Mutational analysis of a nanobody interface with an outer membrane protein

The target is an outer membrane protein, or possibly one domain of it. The site spans several β-strands and their adjoining loops, where acidic and basic side chains lie among hydrophobic ones.

Target sequence: MSIRNVICVMVANNNFGFVEGAEYKMDLKTRCIIKGEEEWRAVVEDRGNIYIYSSDTMKTIAVFEFK

Starting nanobody (VHH) sequence: QVQLQESGGGLVQAGGSLRLSCAASGNSIIKYDVGWYRQAPGKERELVASITFTGSTYYADSVKGRFTISRDNAKNTVYLQMNSLKPEDTAVYYCAAQPLGPVVRRRDGGFADDYWGQGTQVTVSS

Here is the predicted structure of the unmutated complex.
């Protein structure tokens, strides 16, 4: 099954409602982190860190790790 | 605002190779993740390979070691090199440009902000 739990380990931009320390679900087939009713396309980098970037600035919004 | 056109498909013998191209127009794909998907008759569309705007790649287990995705942002094009082709690789191959950040689902379950090509047929004969 493609759904995994991830933990937000850093919030670089708090305007988008991600909470450091909170758990989120990630759909590995779509590479989306689920935040409430929203889905956010994420980038999985080497070593398993997961990033959400701003589409406008290309800067990091938040970072996650697999549990 | 992005239009994608696949090319490079065709008929090939098992064990052969093909290189698919996904040429983008209308806007730069530099800020997009790009993926190759395939759909065989009677099957669901599946992700084959993807490459992020940072250059990180993903491959489905069924193609690891045989397929290589790459991007050339200067040419606004993404490629899929397919080696050691098998009859099971027979499908229509689509490229899609997928924006970062929040996404919205359509009623058919796809993402509203994804741009898709028309597809190119790959047929691998035994």
């Amino acid at each position: 099954m493609s759904i995994r739990n991830v933990i937000c380990v850093m919030v670089a931009n708090n305007n988008f409602g991600f909470v450091e320390g909170a758990e989120y679900k990630m759909d590995l087939k779509t590479r989306c982190i689920i935040k409430g009713e929203e889905e956010w396309r994420a980038v999985v980098e080497d070593r398993g860190n997961i990033y959400i970037y701003s589409s406008d600035t290309m800067k990091t919004i938040a970072v996650f790790e697999f549990k | 605002q992005v239009q994608l056109q696949e090319s490079g498909g065709g008929l090939v013998q098992a064990g052969g190779s093909l290189r698919l191209s996904c040429a983008a127009s209308g806007n730069s794909i530099i800020k997009y993740d790009v993926g190759w998907y395939r759909q065989a008759p009677g099957k669901e569309r599946e992700l084959v390979a993807s490459i992020t705007f940072t250059g990180s790649t993903y491959y489905a287990d069924s193609v690891k070691g045989r397929f290589t995705i790459s991007r050339d942002n200067a040419k606004n094009t993404v490629y899929l090199q397919m080696n050691s082709l098998k009859p099971e690789d027979t499908a229509v191959y689509y490229c899609a440009a997928q924006p970062l950040g929040p996404v919205v689902r359509r009623r058919d379950g796809g993402f509203a902000d994804d741009y898709w090509g028309q597809g190119t047929q790959v047929t691998v004969s035994s």

Every structure and binding outcome described here is computed, and none has been measured. Residues are numbered sequentially along each chain, not by an antibody scheme. Each variant mutates the template, meaning the best nanobody so far, which is replaced only when a variant improves on it.

Gln98Trp/Phe111Tyr makes predicted binding weaker. In the template's CDR3, Gln98 rests against target Arg41, and Phe111 against target Thr30, Cys32 and Arg41. Both replacements are larger and may crowd this patch, but the variant has no reliably modelled complex, and neither mutation can be blamed alone.

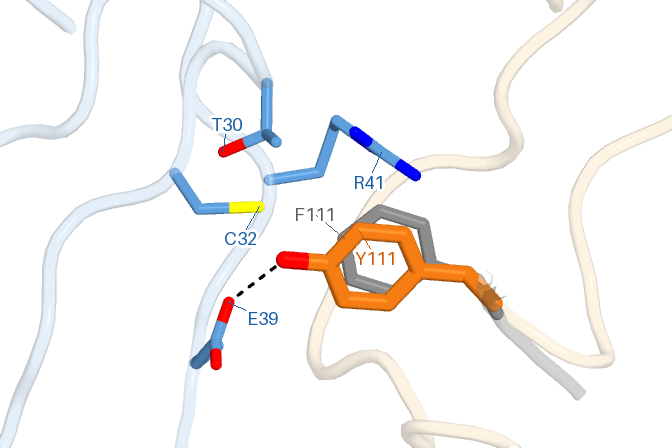
Phe111Tyr is shown with the old side chain in gray, the new in orange, and target Thr30, Cys32, Glu39 and Arg41 in blue. The close-ups each come from a single predicted structure, whose polar contacts are dashed; a bond that most other predictions lack is treated as absent in the text.

The effect of Gln98Glu on predicted binding is roughly neutral. Glu98 still lies against target Arg41 and forms salt bridges with it and target Arg31, while binder Asp33 loses its own bridge to Arg31. The gain and loss may offset each other, and the template stays.

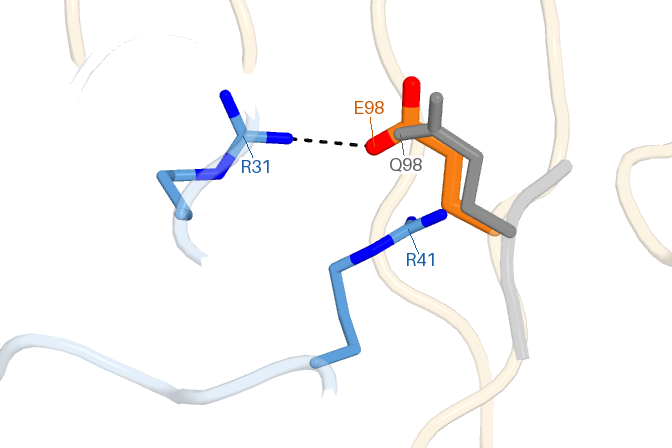
Gln98Glu beside target Arg31 and Arg41.

Versus the template, Thr54Ala/Val103Ile is predicted to bind far worse. Thr54 in CDR2 originally hydrogen-bonds to target Glu45, while Val103 in CDR3 meets target Glu39 through both packing and a backbone hydrogen bond. Alanine removes a hydroxyl and isoleucine adds bulk, but the resulting arrangement is uncertain and their effects cannot be separated.

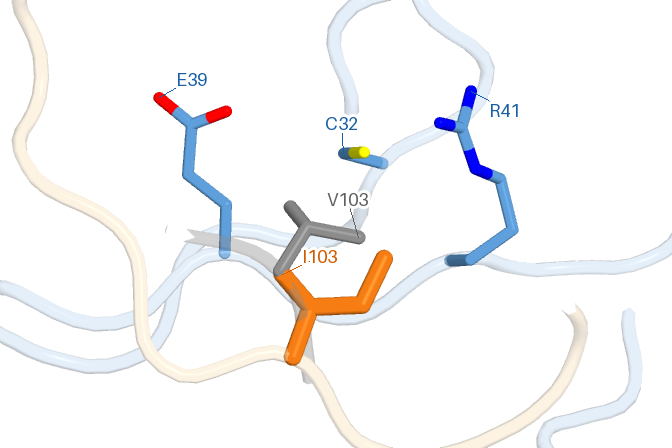
Val103Ile with target Cys32, Glu39 and Arg41.

For Leu100Val/Pro102Arg, the modelled interface binds better. Within CDR3, Leu100 lay against target Met58, whereas Val100 only brushes it and its neighbours. Arg102 preserves the proline's contact with target Trp40 and adds packing and a salt bridge with target Glu38. That charge pairing is a plausible cause, although neither mutation is tested alone. Both enter the template.

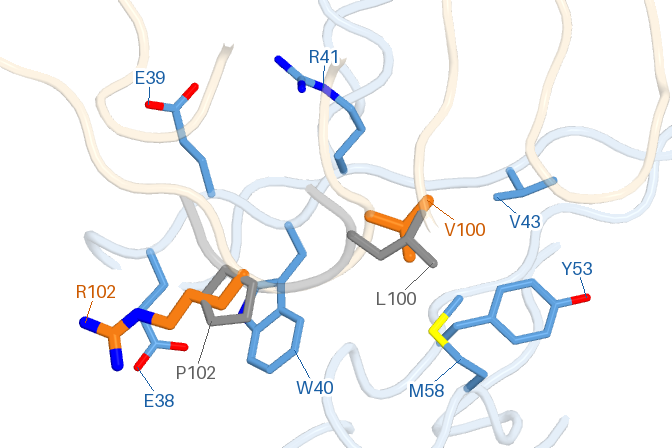
Leu100Val/Pro102Arg with target Glu38, Glu39, Trp40, Arg41, Val43, Tyr53 and Met58.

Gly101Tyr, set against this new template, is predicted to be a far weaker binder. Gly101 in CDR3 makes a main-chain hydrogen bond with the backbone of target Arg41. So close an approach may leave no room for a ring, though the variant cannot be placed with confidence.

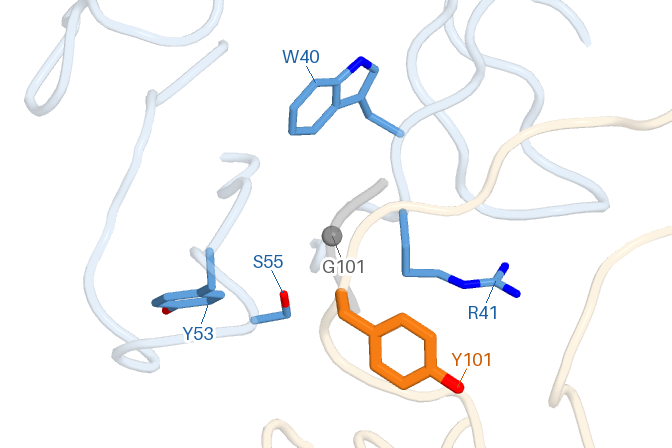
Gly101Tyr near target Trp40, Arg41, Tyr53 and Ser55.

After Val103Asn, the binder is expected to show a large loss in affinity. Valine lies against target Glu39 and Arg41 while pairing with the Glu39 backbone. A polar amide may suit the aliphatic parts of those side chains poorly, but no dependable complex is available to confirm this.

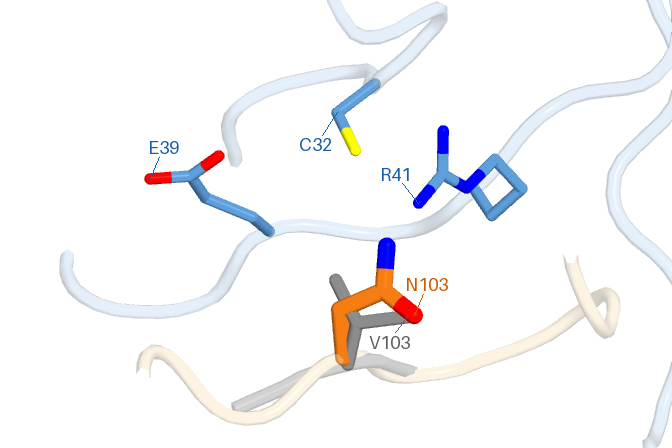
Val103Asn with target Cys32, Glu39 and Arg41.

Phe111Arg makes computed binding much weaker. The phenyl ring covers target Thr30 and Cys32. Arginine keeps the Thr30 contact and forms a salt bridge with target Glu39, but leaves Cys32 and brings positive charge close to target Arg41. Lost packing and repulsion probably outweigh the new bridge.

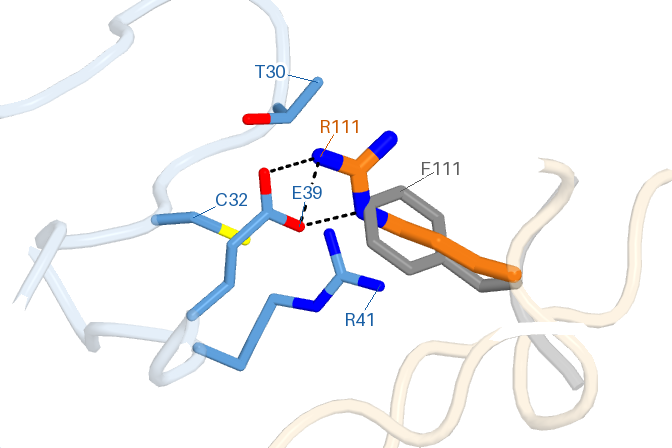
Phe111Arg among target Thr30, Cys32, Glu39 and Arg41.

The effect of Arg105Lys on predicted binding is negative. Either side chain at this CDR3 position forms a salt bridge with target Glu39, and lysine also packs against it. The contacts do not explain the loss, although arginine's broader guanidinium group may engage the carboxylate better.

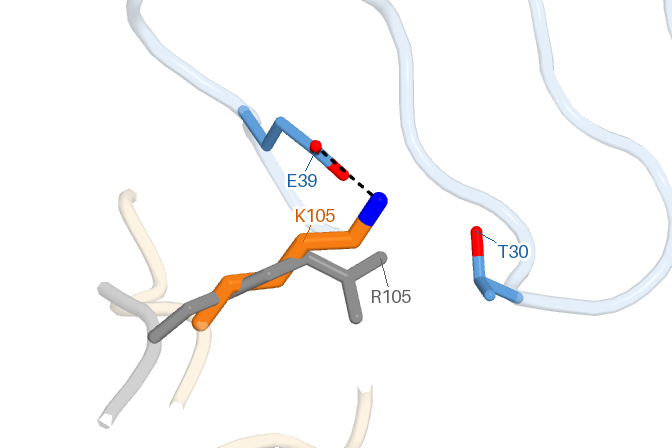
Arg105Lys beside target Thr30 and Glu39.

Compared with the template, Asp33Asn is predicted to bind better. This CDR1 residue gives up its salt bridge with target Arg31, and the neutral amide merely grazes target Val43. The contacts offer no clear reason for the gain, though an amide may cost less to desolvate than a carboxylate. Asn33 is carried forward.

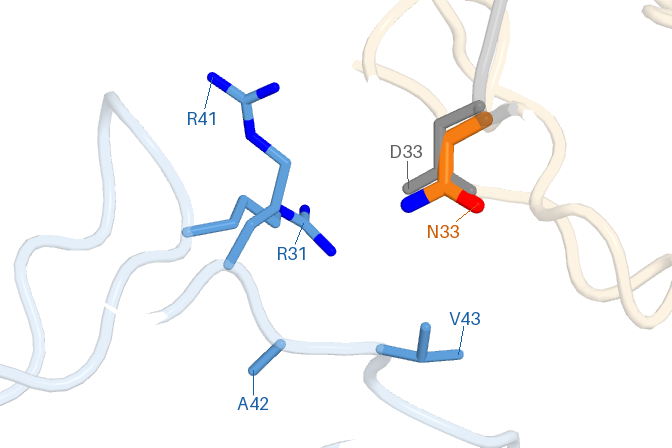
Asp33Asn with target Arg31, Arg41, Ala42 and Val43.

For Asn33Gln, the modelled interface binds about as well as before. The longer amide reaches target Arg31, Arg41 and Ala42 as well as Val43, but all these contacts are faint, consistent with little change. The template keeps Asn33.

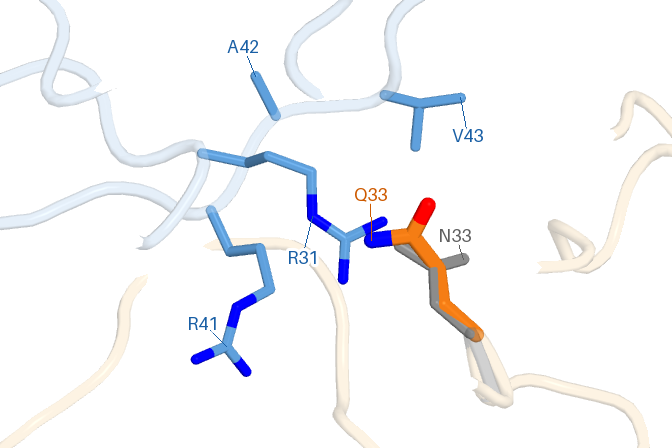
Asn33Gln with target Arg31, Arg41, Ala42 and Val43.

Asn33Tyr/Thr54Ile is predicted to be a weaker binder than the template. Tyr33 gains packing and a hydrogen bond with target Arg31, whereas Ile54 loses the hydrogen bond to target Glu45 and only skims that residue and target Tyr53. The missing threonine hydroxyl may dominate, but the tyrosine could also be responsible.

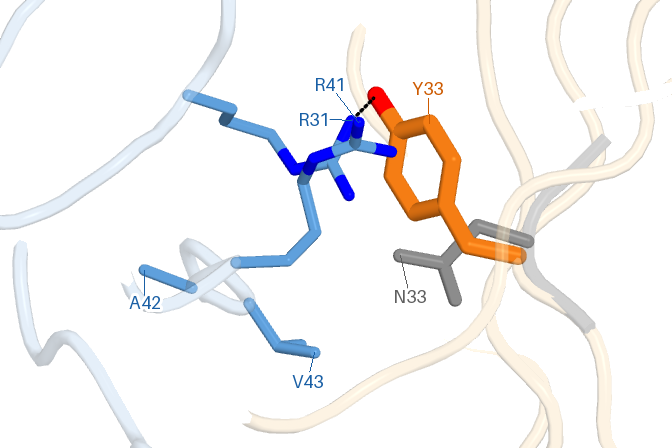
Asn33Tyr with target Arg31, Arg41, Ala42 and Val43.

After Arg102Ile/Asp114Trp, predicted affinity falls far below the template's. In CDR3, Arg102 pairs with target Glu38 and rests on target Trp40, while Asp114 pairs with target Arg41. The variant gives no trustworthy complex. Neither hydrophobic replacement can form a salt bridge, which suggests that at least one of these pairings matters.

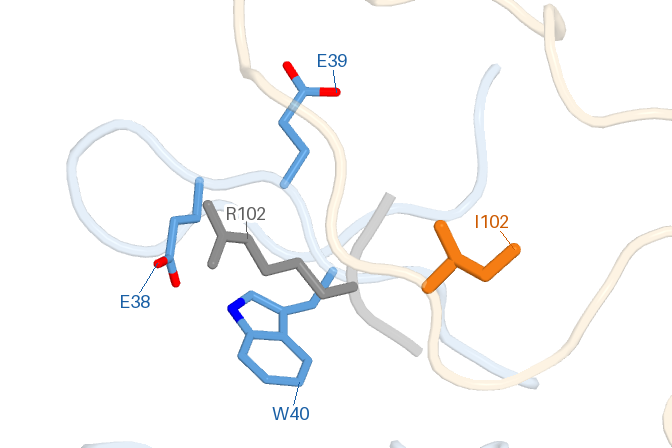
Arg102Ile beside target Glu38, Glu39 and Trp40.

Val103His makes predicted binding far weaker. Its contacts cannot be assigned reliably, but the larger, more polar imidazole probably fits poorly where valine sits against target Glu39 and Arg41.

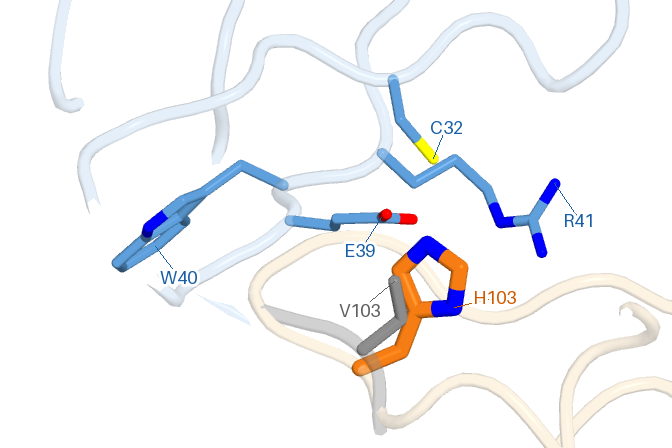
Val103His with target Cys32, Glu39, Trp40 and Arg41.

The effect of Ser56Tyr on computed binding is about neutral. This CDR2 position exchanges a hydrogen bond to target Glu45 for packing against target Glu45 and Asp46. The trade appears even, and serine is retained.

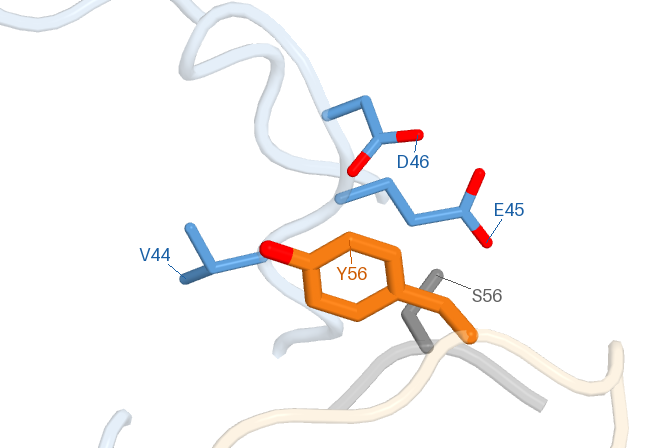
Ser56Tyr near target Val44, Glu45 and Asp46.

Against the template, Phe111Leu is expected to bind far worse. Leucine reaches target Thr30 but not Cys32. Elsewhere, binder Val100 gains contact with target Ser55 and binder Arg105 forms a salt bridge with target Asp27, without making up the loss. Since leucine and arginine both lose Cys32, the ring's coverage of that residue seems important.

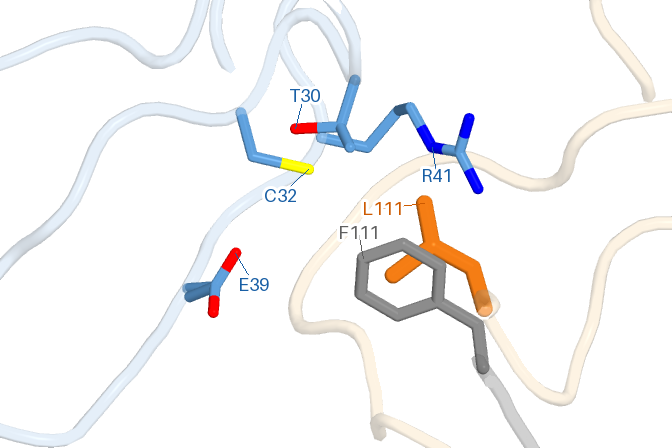
Phe111Leu among target Thr30, Cys32, Glu39 and Arg41.

For Phe53Met/Ser56Arg, both in CDR2, the modelled interface binds worse. Met53 contacts target Tyr53 and Met58, as phenylalanine did. Arg56 replaces serine's hydrogen bond with packing and a salt bridge at target Glu45, and hydrogen-bonds to target Tyr53. These contacts do not account for the decline, though ordering two flexible side chains may be costly.

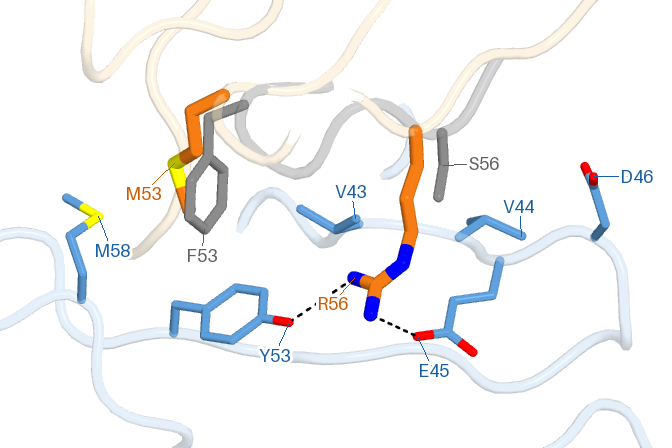
Phe53Met/Ser56Arg with target Val43, Val44, Glu45, Asp46, Tyr53 and Met58.

After Val103Ser, the binder is expected to lose much of its affinity. Serine preserves the backbone hydrogen bond with target Glu39 but loses valine's packing against target Glu39 and Arg41. New contacts from binder Val100 to target Ser55 and binder Phe111 to target Arg41 do not compensate. Backbone pairing alone therefore appears insufficient here.

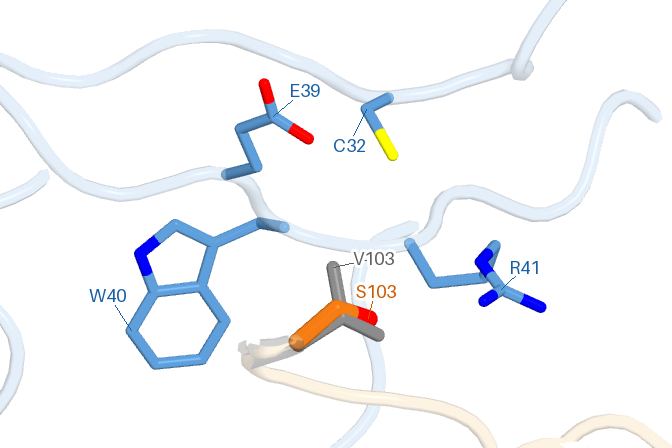
Val103Ser with target Cys32, Glu39, Trp40 and Arg41.

Gly101Ile makes predicted binding far weaker. As with tyrosine at this position, no convincing complex emerges. Both results suggest that a bulky side chain obstructs the backbone's approach to target Arg41, or that the loop needs glycine's conformational freedom.

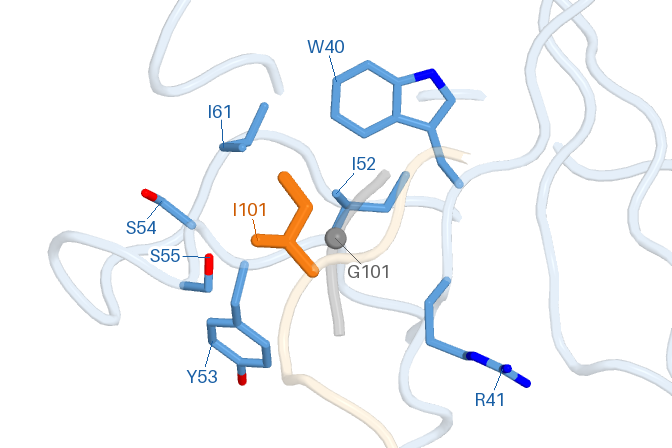
Gly101Ile near target Trp40, Arg41, Tyr53, Ser54 and Ser55.

The effect of Thr52Ser on predicted binding is positive. Threonine and serine at this CDR2 position both lie against target Val43, so the contacts leave the gain unexplained. Removing a methyl group may let the loop settle more comfortably. Ser52 joins the template.

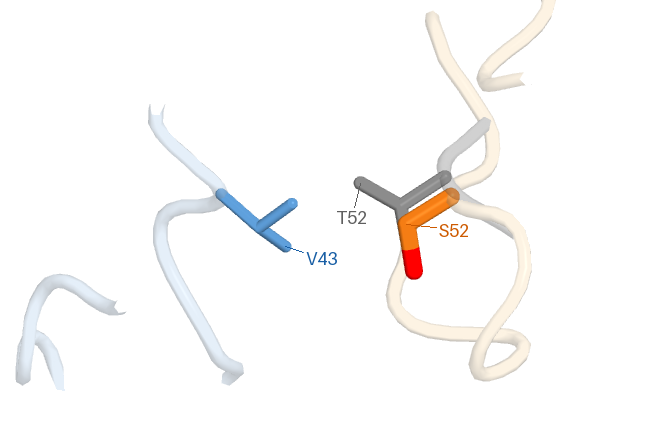
Thr52Ser beside target Val43.

The best design overall carries Asp33Asn/Thr52Ser/Leu100Val/Pro102Arg. Its interface is modelled with confidence, and it is predicted to bind far better than the starting nanobody.

Final nanobody sequence: QVQLQESGGGLVQAGGSLRLSCAASGNSIIKYNVGWYRQAPGKERELVASISFTGSTYYADSVKGRFTISRDNAKNTVYLQMNSLKPEDTAVYYCAAQPVGRVVRRRDGGFADDYWGQGTQVTVSS

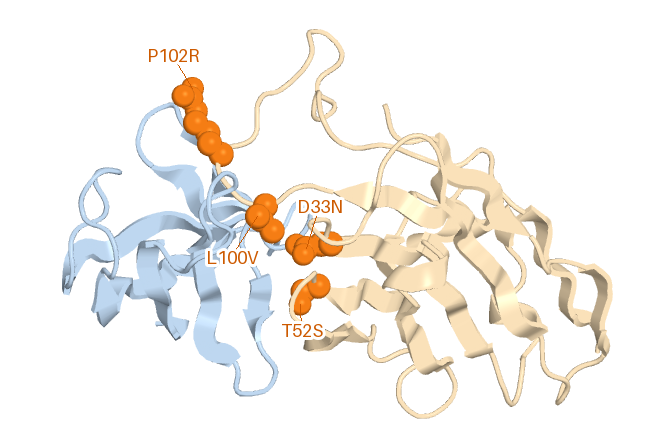
The whole final complex, with the target in pale blue, the binder in pale orange and the mutated side chains as orange spheres.

The predictions favor a binder whose CDR3 pairs backbone to backbone with target Glu39 and Arg41, using glycine at position 101 and a compact, hydrophobic valine at 103. They also favor phenylalanine at 111 over target Thr30 and Cys32. Around this core, charges complement the target: binder Arg105, preferred to lysine, pairs with target Glu39, binder Asp114 with target Arg41, and framework Glu44 with target Lys29. Binder Val100 and Arg102 are favored as a pair. In the final model, the valine contacts target Tyr53 and Met58, and the arginine lies against target Glu38 and Trp40 without its earlier salt bridge.

In the other binder loops, the predictions favor a neutral amide at 33 and a small serine at 52. Binder Phe53, against target Tyr53 and Met58, and binder Thr54, hydrogen-bonded to target Glu45, seem worth keeping, although the evidence comes only from double mutations. Position 56 accepts serine or tyrosine. The changes to avoid are bulk at 101, polar residues at 103 and loss of the aromatic ring at 111, and an added salt bridge should not be taken on its own as a sign of stronger predicted binding.